The site on the bacterial sulfur reduction protein DsrE poses a problem of mixed chemistry. Exposed hydrophobic side chains lie among acidic ones, across both helices and loops, so a binder has to cover greasy patches without leaving nearby carboxylates short of water or polar partners.

Target sequence: MEIDKELERKIQSSPLFATESDKSSDITLLISSQSIGSGDEMLGKRLMYSFLYSLTEMPPRIKSIILLNEGVKLAFMGAKTIEPLSVLLDAHVAVFVCEESIHHYGASLKLTVGRAVNMYTITNMIITAQRVITV

Starting design, a 91-residue minibinder: SQEAANRELIREVLPYIVRLTQSGEAKHHRHARQLALQIYRNAPGYVDLDDVRRAEAAVEERIRSQGATPSVARALDNLRRIRRFAEAAAQ

A model of the two together, with the target as the first chain:
């Protein structure tokens, strides 16, 4: 199937298909766990999935997502979170994945979404970001 | 008019959503999902009821013949949201 380039240009130029990301994409989202909150692990993982899914249904305010520690598992092959992360990537939300955490938790697993970066790069992203929200 | 132009663009995009679901590429399925979401979110009032019913039926048939991917299933759900809006507006 060939992409309809003319229709895509009309789509991209139309306010009906505009996202608000260009104007207010200023949030860096820092995720260091597979779960939201402390307590029941199964519930926390379901909440993380629901949170990411909900972001795909809102005008994007997220410029980038940084995955650290156990949070890198959200980007591993087979994770249910791959789908919402892929949708966010398509909407130009950058996904950065801590390479040291990848080596710790999944050296043999293939990263399905996002870009591996070192902690120096992550640190710089955090300290230069306009807004950081930890989930 | 801008309204007529908007309605015409939507009329072109609905069959395009169907074509994107028929692709073998997951990226195209995600695009279909998000285009349908954007129509529902921003412009459901520009949608012709017969057009969205045709698109919905076509994606249902694609699922029957080729199986669903997560994004094709979501695209169908979004088309159904648009159809329900259009049906309510027609009453």
């Amino acid at each position: 199937m060939e992409i309809d380039k003319e229709l895509e240009r009309k789509i991209q130029s139309s306010p009906l298909f505009a996202t608000e990301s260009d104007k207010s994409s200023d949030i860096t989202l820092l995720i260091s766990s597979q779960s939201i909150g402390s307590g029941d692990e199964m519930l926390g993982k379901r909440l993380m999935y629901s949170f990411l899914y909900s972001l795909t249904e809102m005008p994007p305010r997220i410029k980038s997502i940084i995955l650290l520690n156990e949070g890198v598992k959200l980007a591993f092959m087979g994770a249910k979170t791959i789908e919402p992360l892929s949708v966010l990537l398509d909407a130009h939300v950058a996904v950065f994945v801590c390479e040291e955490s990848i080596h710790h938790y999944g050296a043999s697993l293939k990263l399905t979404v996002g870009r591996a970066v070192n902690m120096y790069t992550i640190t710089n992203m955090i300290i230069t970001a306009q807004r950081v929200i930890t989930v | 008019s801008q309204e007529a132009a908007n309605r015409e663009l939507i009329r072109e995009v609905l069959p395009y959503i169907v074509r994107l679901t028929q692709s073998g590429e997951a990226k195209h399925h995600r695009h279909a999902r998000q285009l349908a979401l954007q129509i529902y979110r921003n412009a459901p009032g520009y949608v012709d009821l017969d057009d969205v019913r045709r698109a919905e039926a076509a994606v249902e048939e694609r699922i029957r013949s080729q199986g669903a991917t997560p994004s094709v299933a979501r695209a169908l759900d979004n088309l159904r949201r648009i159809r329900r809006f259009a049906e309510a507006a027609a009453q």

All structures and outcomes here were computed, with effects on binding judged by a model's score for the interface rather than by experiment.

In the starting model, the binder's helix 1 lay against the target's N-terminal region, from Met1 to Phe17. Helix 2 spanned that region and the helices bearing target Thr56 and Val87, while helix 4 reached target Tyr53, Glu57 and Glu83. Substitutions always refer to the binder, and each trial was built on, and compared with, the best design so far.

## Trial 1: E12H and R19Y

E12H and R19Y together left predicted affinity about the same. Binder Glu12 and Arg19 had formed salt bridges with target Lys10 and Asp4, respectively. Both bridges vanished, and His12 only grazed target Leu7, but Tyr19 packed against target Met1 and hydrogen-bonded to the backbone of Glu2. The new contacts may have offset the losses, or the bridges may have been worth little, as is common near solvent. The starting design was retained.

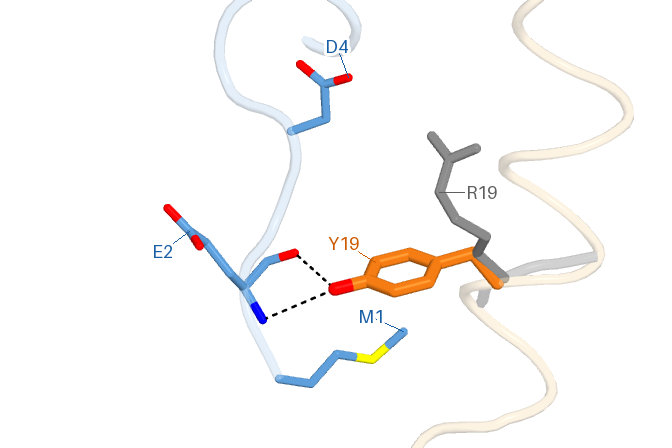
R19Y is shown near target Met1, Glu2 and Asp4, with the old side chain gray, the new one orange and target residues blue. Here and below, any dashes link polar atoms that lie close in one sampled model; the description keeps to bonds found in a majority of the models.

## Trial 2: R33F

R33F made no appreciable difference to predicted binding. On helix 2, Arg33 had hydrogen-bonded to target Thr56, paired with Glu83 and rested against Val87. Phenylalanine kept only the Val87 contact, while binder Arg30 shifted toward target His92. A positive charge therefore seemed dispensable at position 33, although the ring brought no net gain and was not kept.

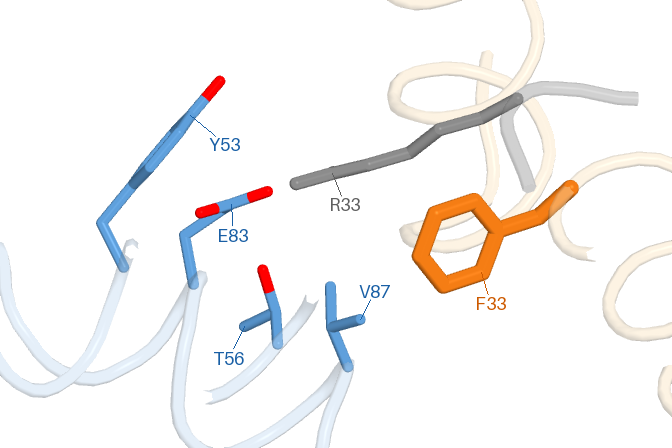
R33F is shown with target Tyr53, Thr56, Glu83 and Val87.

## Trial 3: A26L, H31R and R33Y

The combination of A26L, H31R and R33Y gave a better predicted binder. Binder His31 had hydrogen-bonded to target Glu8, and arginine turned this into a salt bridge. Tyr33 gave up the bridge to target Glu83 but hydrogen-bonded to Thr56 and packed against both Thr56 and Val87. Unlike phenylalanine, tyrosine has a hydroxyl, which plausibly suits this half-polar surface. Leu26 just brushed target Glu83, where alanine had made no steady contact, and binder Arg74 gained a bridge to target Glu57. No single substitution could be credited, and all three were carried forward.

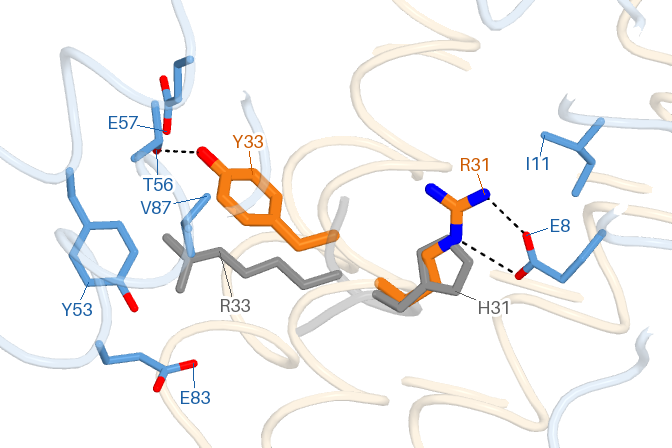
R33Y and H31R are shown among target Glu8, Ile11, Tyr53, Thr56, Glu57, Glu83 and Val87.

## Trial 4: Y46L and R74H

With Y46L and R74H, predicted affinity fell sharply. Tyr46, in a binder loop, had covered target Leu16, whereas leucine found no steady partner. Arg74 had lain against target Tyr53 while pairing with Glu57. The whole binder shifted, and the shorter, mostly neutral His74 met target Asn118 and Tyr120 instead. Either substitution might have unsettled the original pose, and both were discarded.

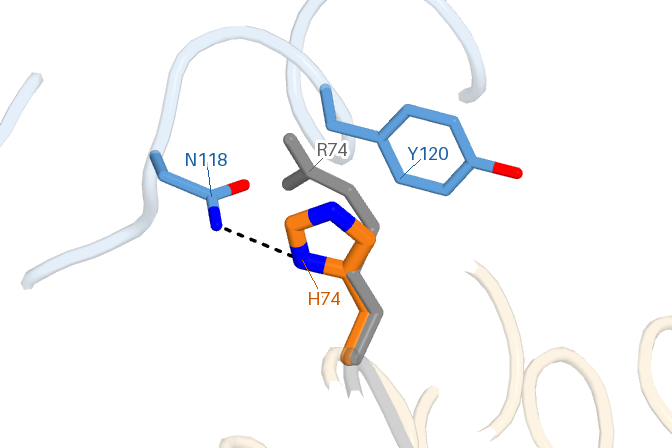
R74H is shown near target Asn118 and Tyr120, with the old binder laid onto the new pose.

## Trial 5: Q34L

Q34L was expected to enhance affinity. In the best design so far, Gln34 on helix 2 made only glancing contact with target Val87, Asp90 and Ala91. Leucine packed against all of them. Valine and alanine side chains offer an amide no hydrogen bonds, so a hydrocarbon was probably the better cover for this patch. The gain belonged to this substitution alone, and it was kept.

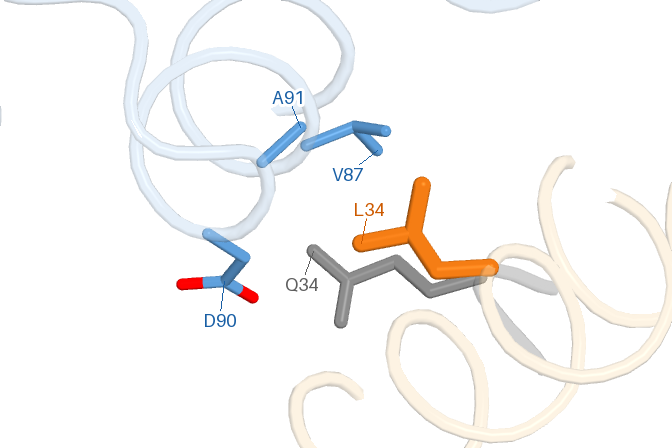
Q34L is shown against target Val87, Asp90 and Ala91.

## Trial 6: Y33W and S71N

The variant carrying Y33W and S71N was predicted to bind far worse. Trp33 still touched target Val87 but lost tyrosine's hydrogen bond and packing with Thr56, and binder Arg30 lost its bridge to target Glu83. Position 71 made only faint contacts as either serine or asparagine. This pointed toward the bulkier indole as the cause, without isolating it. Neither substitution was adopted.

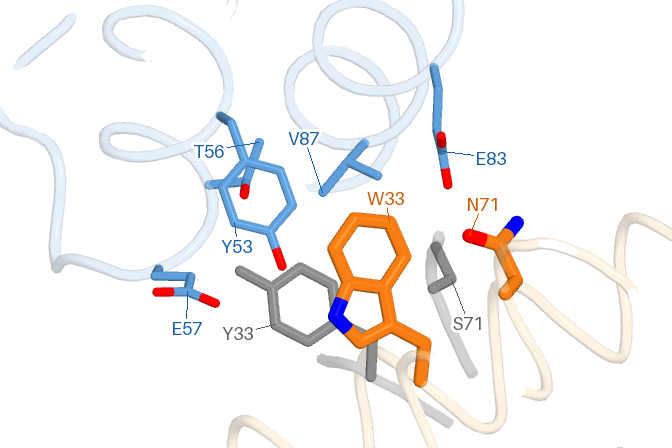
Y33W and S71N are shown with target Tyr53, Thr56, Glu57, Glu83 and Val87.

## Trial 7: P70L

P70L produced a much poorer predicted binder. Pro70, on helix 4, had packed against the ring of target Tyr53, whereas leucine lay against Glu83. Trading an aromatic neighbor for a charged one is unattractive for a hydrophobic side chain, and proline's rigidity may also have helped to shape the start of the helix. Proline stayed.

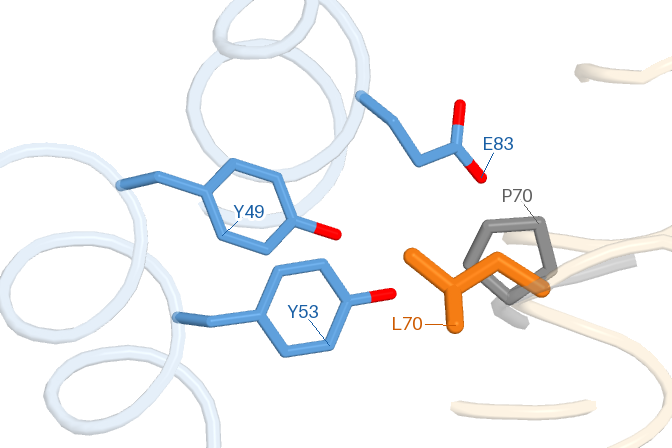
P70L is shown beside target Tyr49, Tyr53 and Glu83.

## Trial 8: L37Y, N42S and R74Y

Together, L37Y, N42S and R74Y were far inferior by the score. Tyr37 packed on target Glu57, which leucine had only skimmed, and hydrogen-bonded to the backbone of Met58. Ser42 preserved asparagine's bond to the backbone of target Leu16. Tyr74 stayed on target Tyr53 but could not replace arginine's bridge to Glu57. Elsewhere, binder Ile10 left target Phe17, and the bridge from binder Arg30 to target Glu83 broke. The new local contacts may have come at the expense of the wider fit, and the set was dropped.

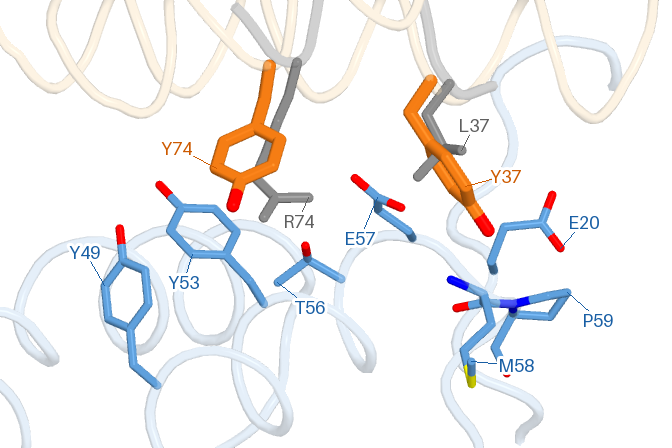
L37Y and R74Y are shown with target Glu20, Tyr49, Tyr53, Thr56, Glu57, Met58 and Pro59.

## Trial 9: Y40N and N78H

Predicted affinity rose with Y40N and N78H. Position 40 had no steady target contact before or after. On helix 4, His78 hydrogen-bonded to target Glu57, which asparagine had not engaged. Binder Tyr33 also bonded to Glu57, and binder Arg41 to its backbone, while binder Arg81 lost its bridge there. The reorganized network around this glutamate was a plausible source of the gain, though an indirect effect of Asn40 could not be excluded. Both substitutions joined the best design so far.

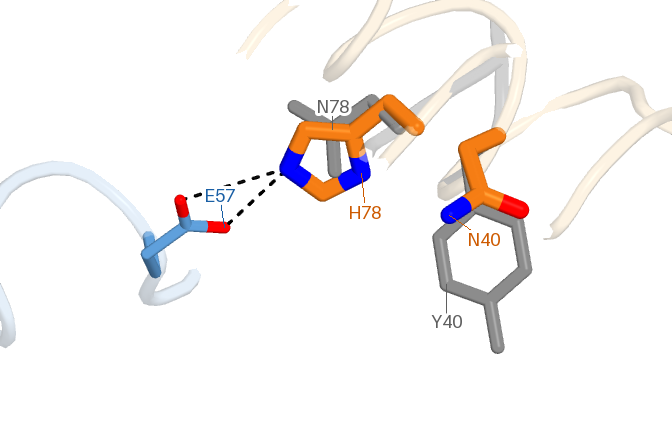
N78H and Y40N are shown with target Glu57.

## Trial 10: Y33W and R41K

Pairing Y33W with R41K was expected to reduce affinity greatly. Trp33 packed against target Tyr53, Glu83 and Val87, abandoning tyrosine's hydrogen bonds to Thr56 and Glu57. Lys41 retained arginine's bond to the backbone of target Glu57 but not that of Met58. Binder Arg30 lost its bridges to target Glu83 and Asp90, and binder Asp77 came close to the like-charged target Glu57. As in trial 6, tryptophan accompanied a disrupted polar network, though again it was not tested alone. The pair was rejected.

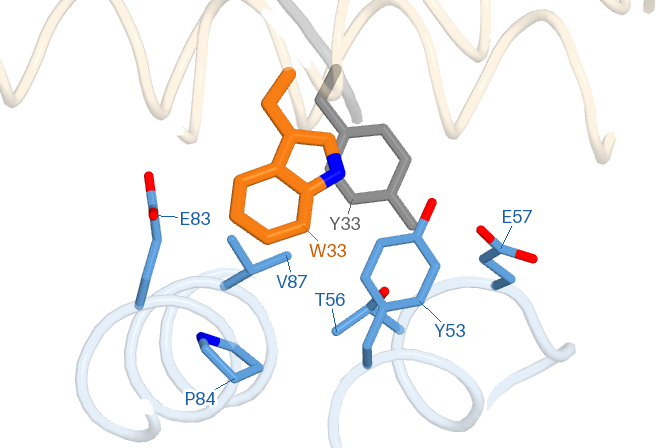
Y33W is shown among target Tyr53, Thr56, Glu57, Glu83, Pro84 and Val87.

## Trial 11: Y16E and H28D

Y16E and H28D yielded a poorer predicted binder. Tyr16, on helix 1, had packed against target Asp4, Leu7, Glu8 and Ile11, hydrogen-bonding to Glu8 and the Asp4 backbone. Glutamate kept only the Leu7 packing and placed a negative charge near Asp4. Asp28 lost histidine's contact with target Ile3. Reduced packing and charge repulsion probably both contributed, and neither substitution was kept.

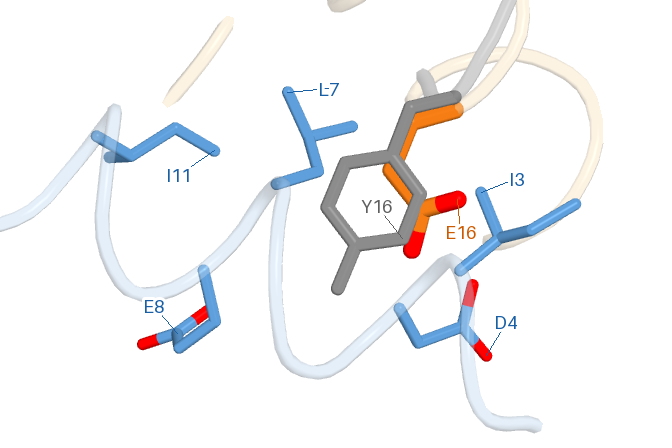
Y16E is shown with target Ile3, Asp4, Leu7, Glu8 and Ile11.

## Trial 12: R19H, I39N and R41E

The design with R19H, I39N and R41E was predicted to bind much worse. The model could not place it reliably, so only the former contacts were informative. Binder Arg19 had paired with target Asp4, Ile39 had packed on target Phe17, and Arg41 had bonded to the backbone of target Glu57 and Met58. Asparagine is a poor partner for a phenyl ring, and glutamate cannot donate hydrogen bonds to carbonyls. Since trial 1 had tolerated losing Arg19, the other two were likelier culprits. All were discarded.

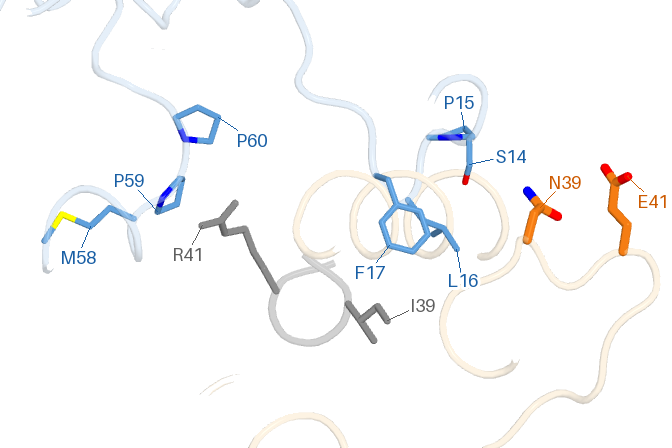
R41E and I39N are shown near target Ser14 to Phe17 and Met58 to Pro60, with the variant laid onto the earlier design's pose.

## Trial 13: R31V

R31V caused a large drop in predicted affinity. Binder Arg31 had formed a salt bridge with target Glu8, which the short, uncharged valine scarcely reached. This lone substitution suggested that position 31 needed a side chain able to extend to the carboxylate and bond with it. Arginine was retained.

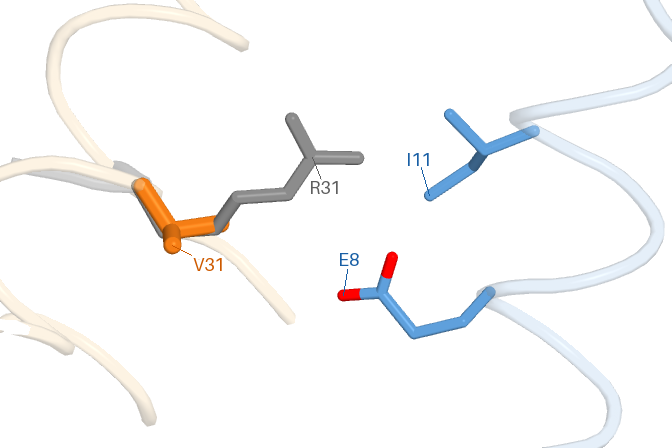
R31V is shown near target Glu8 and Ile11.

## Trial 14: L9I, R31Q and L34E

L9I, R31Q and L34E made the design much inferior by the score. No dependable binding pose emerged. Binder Leu9 had packed on target Lys10 and Phe17, and isoleucine's different branching may have fitted less well. Gln31 removed the charge facing target Glu8, while Glu34 put an acid where leucine had covered target Val87 and Ala91, next to Asp90. Trials 5 and 13 made these last two changes the stronger suspects. None was carried forward.

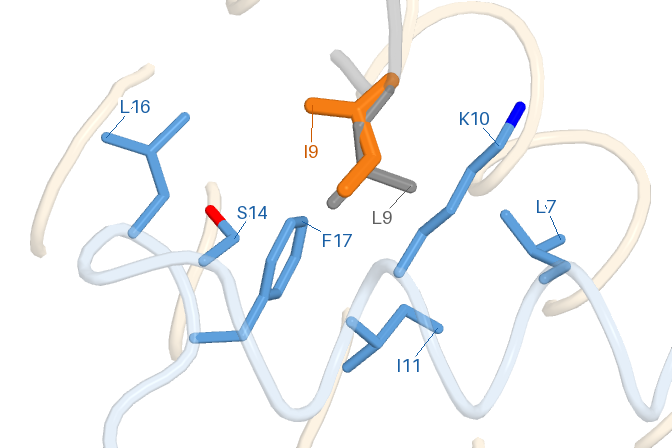
L9I is shown with target Leu7, Lys10, Ile11, Ser14, Leu16 and Phe17.

## Trial 15: N42L and R74F

Predicted binding was essentially unchanged by N42L and R74F. Leu42 exchanged asparagine's bond to the target Leu16 backbone for packing on Glu20, which also gained a bridge from binder Arg41. Phe74 stayed against target Tyr53 without arginine's bridge to Glu57. That bridge was evidently not essential here, which cautioned against blaming its loss alone for trials 4 and 8. The best design so far stood.

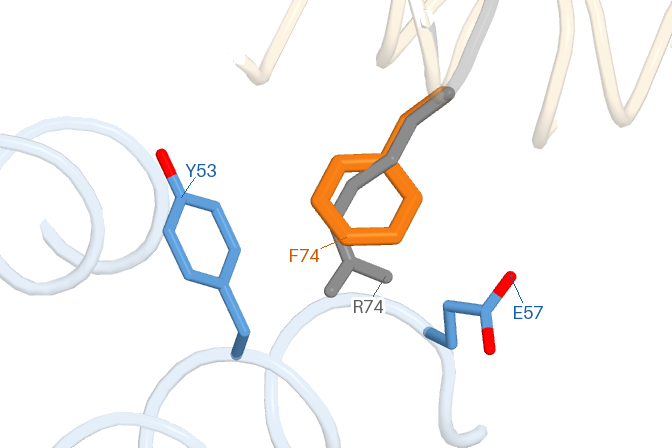
R74F is shown with target Tyr53 and Glu57.

## Trial 16: H28W and L37K

Predicted affinity fell with H28W and L37K. Trp28 added target Met1 to histidine's contact with Ile3. Lys37 packed on target Glu57, as leucine had, and hydrogen-bonded to the backbone of Thr56. However, binder Leu34 lost target Ala91, and binder Arg41 lost the target Met58 backbone. These mixed changes did not clearly explain the decline, and the pair was not kept.

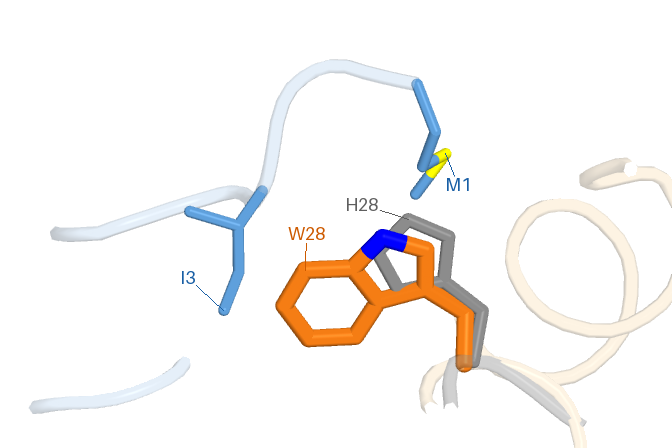
H28W is shown beside target Met1 and Ile3.

## What this target wants from a binder

The overall best design came from trial 9 and carried A26L, H31R, R33Y, Q34L, Y40N and N78H. It was predicted to bind far better than the start, with a confidently modelled interface.

Final sequence: SQEAANRELIREVLPYIVRLTQSGELKHHRRAYLLALQINRNAPGYVDLDDVRRAEAAVEERIRSQGATPSVARALDHLRRIRRFAEAAAQ

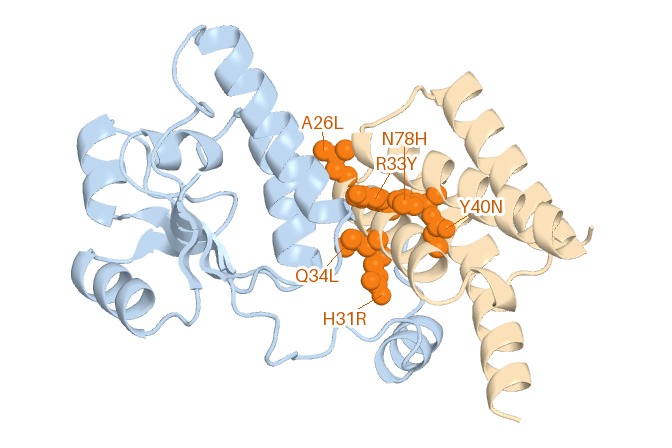
The final complex is shown with the target pale blue, the binder pale orange and side chains that differ from the start as orange spheres.

The predictions favored hydrophobic cover on the greasy patches, bordered by hydrogen-bond donors and positive charges facing the acids. Single substitutions gave the clearest evidence, supporting binder Leu34 over target Val87 and Ala91, a long cationic Arg31 opposite target Glu8, and compact Pro70 against target Tyr53.

Combined substitutions suggested binder Tyr33, with its ring and hydroxyl, between target Thr56, Glu57 and Val87, together with the donors His78 and Arg41 around target Glu57. They also favored binder Tyr16 across target Leu7, Glu8 and Ile11. Nonpolar binder residues 9, 10, 13, 35 and 39 surrounded target Phe17, and binder Arg30 paired with target Glu83 and Asp90, though their individual worth was not established. Binder positions 12, 19, 42 and 74 tolerated particular paired replacements.

The predictions disfavored valine at binder position 31 and leucine at 70. With less certainty, they argued against tryptophan at 33, a polar residue at 39, and acids at 16, 28, 34 or 41, where they would face a largely acidic surface or replace useful packing.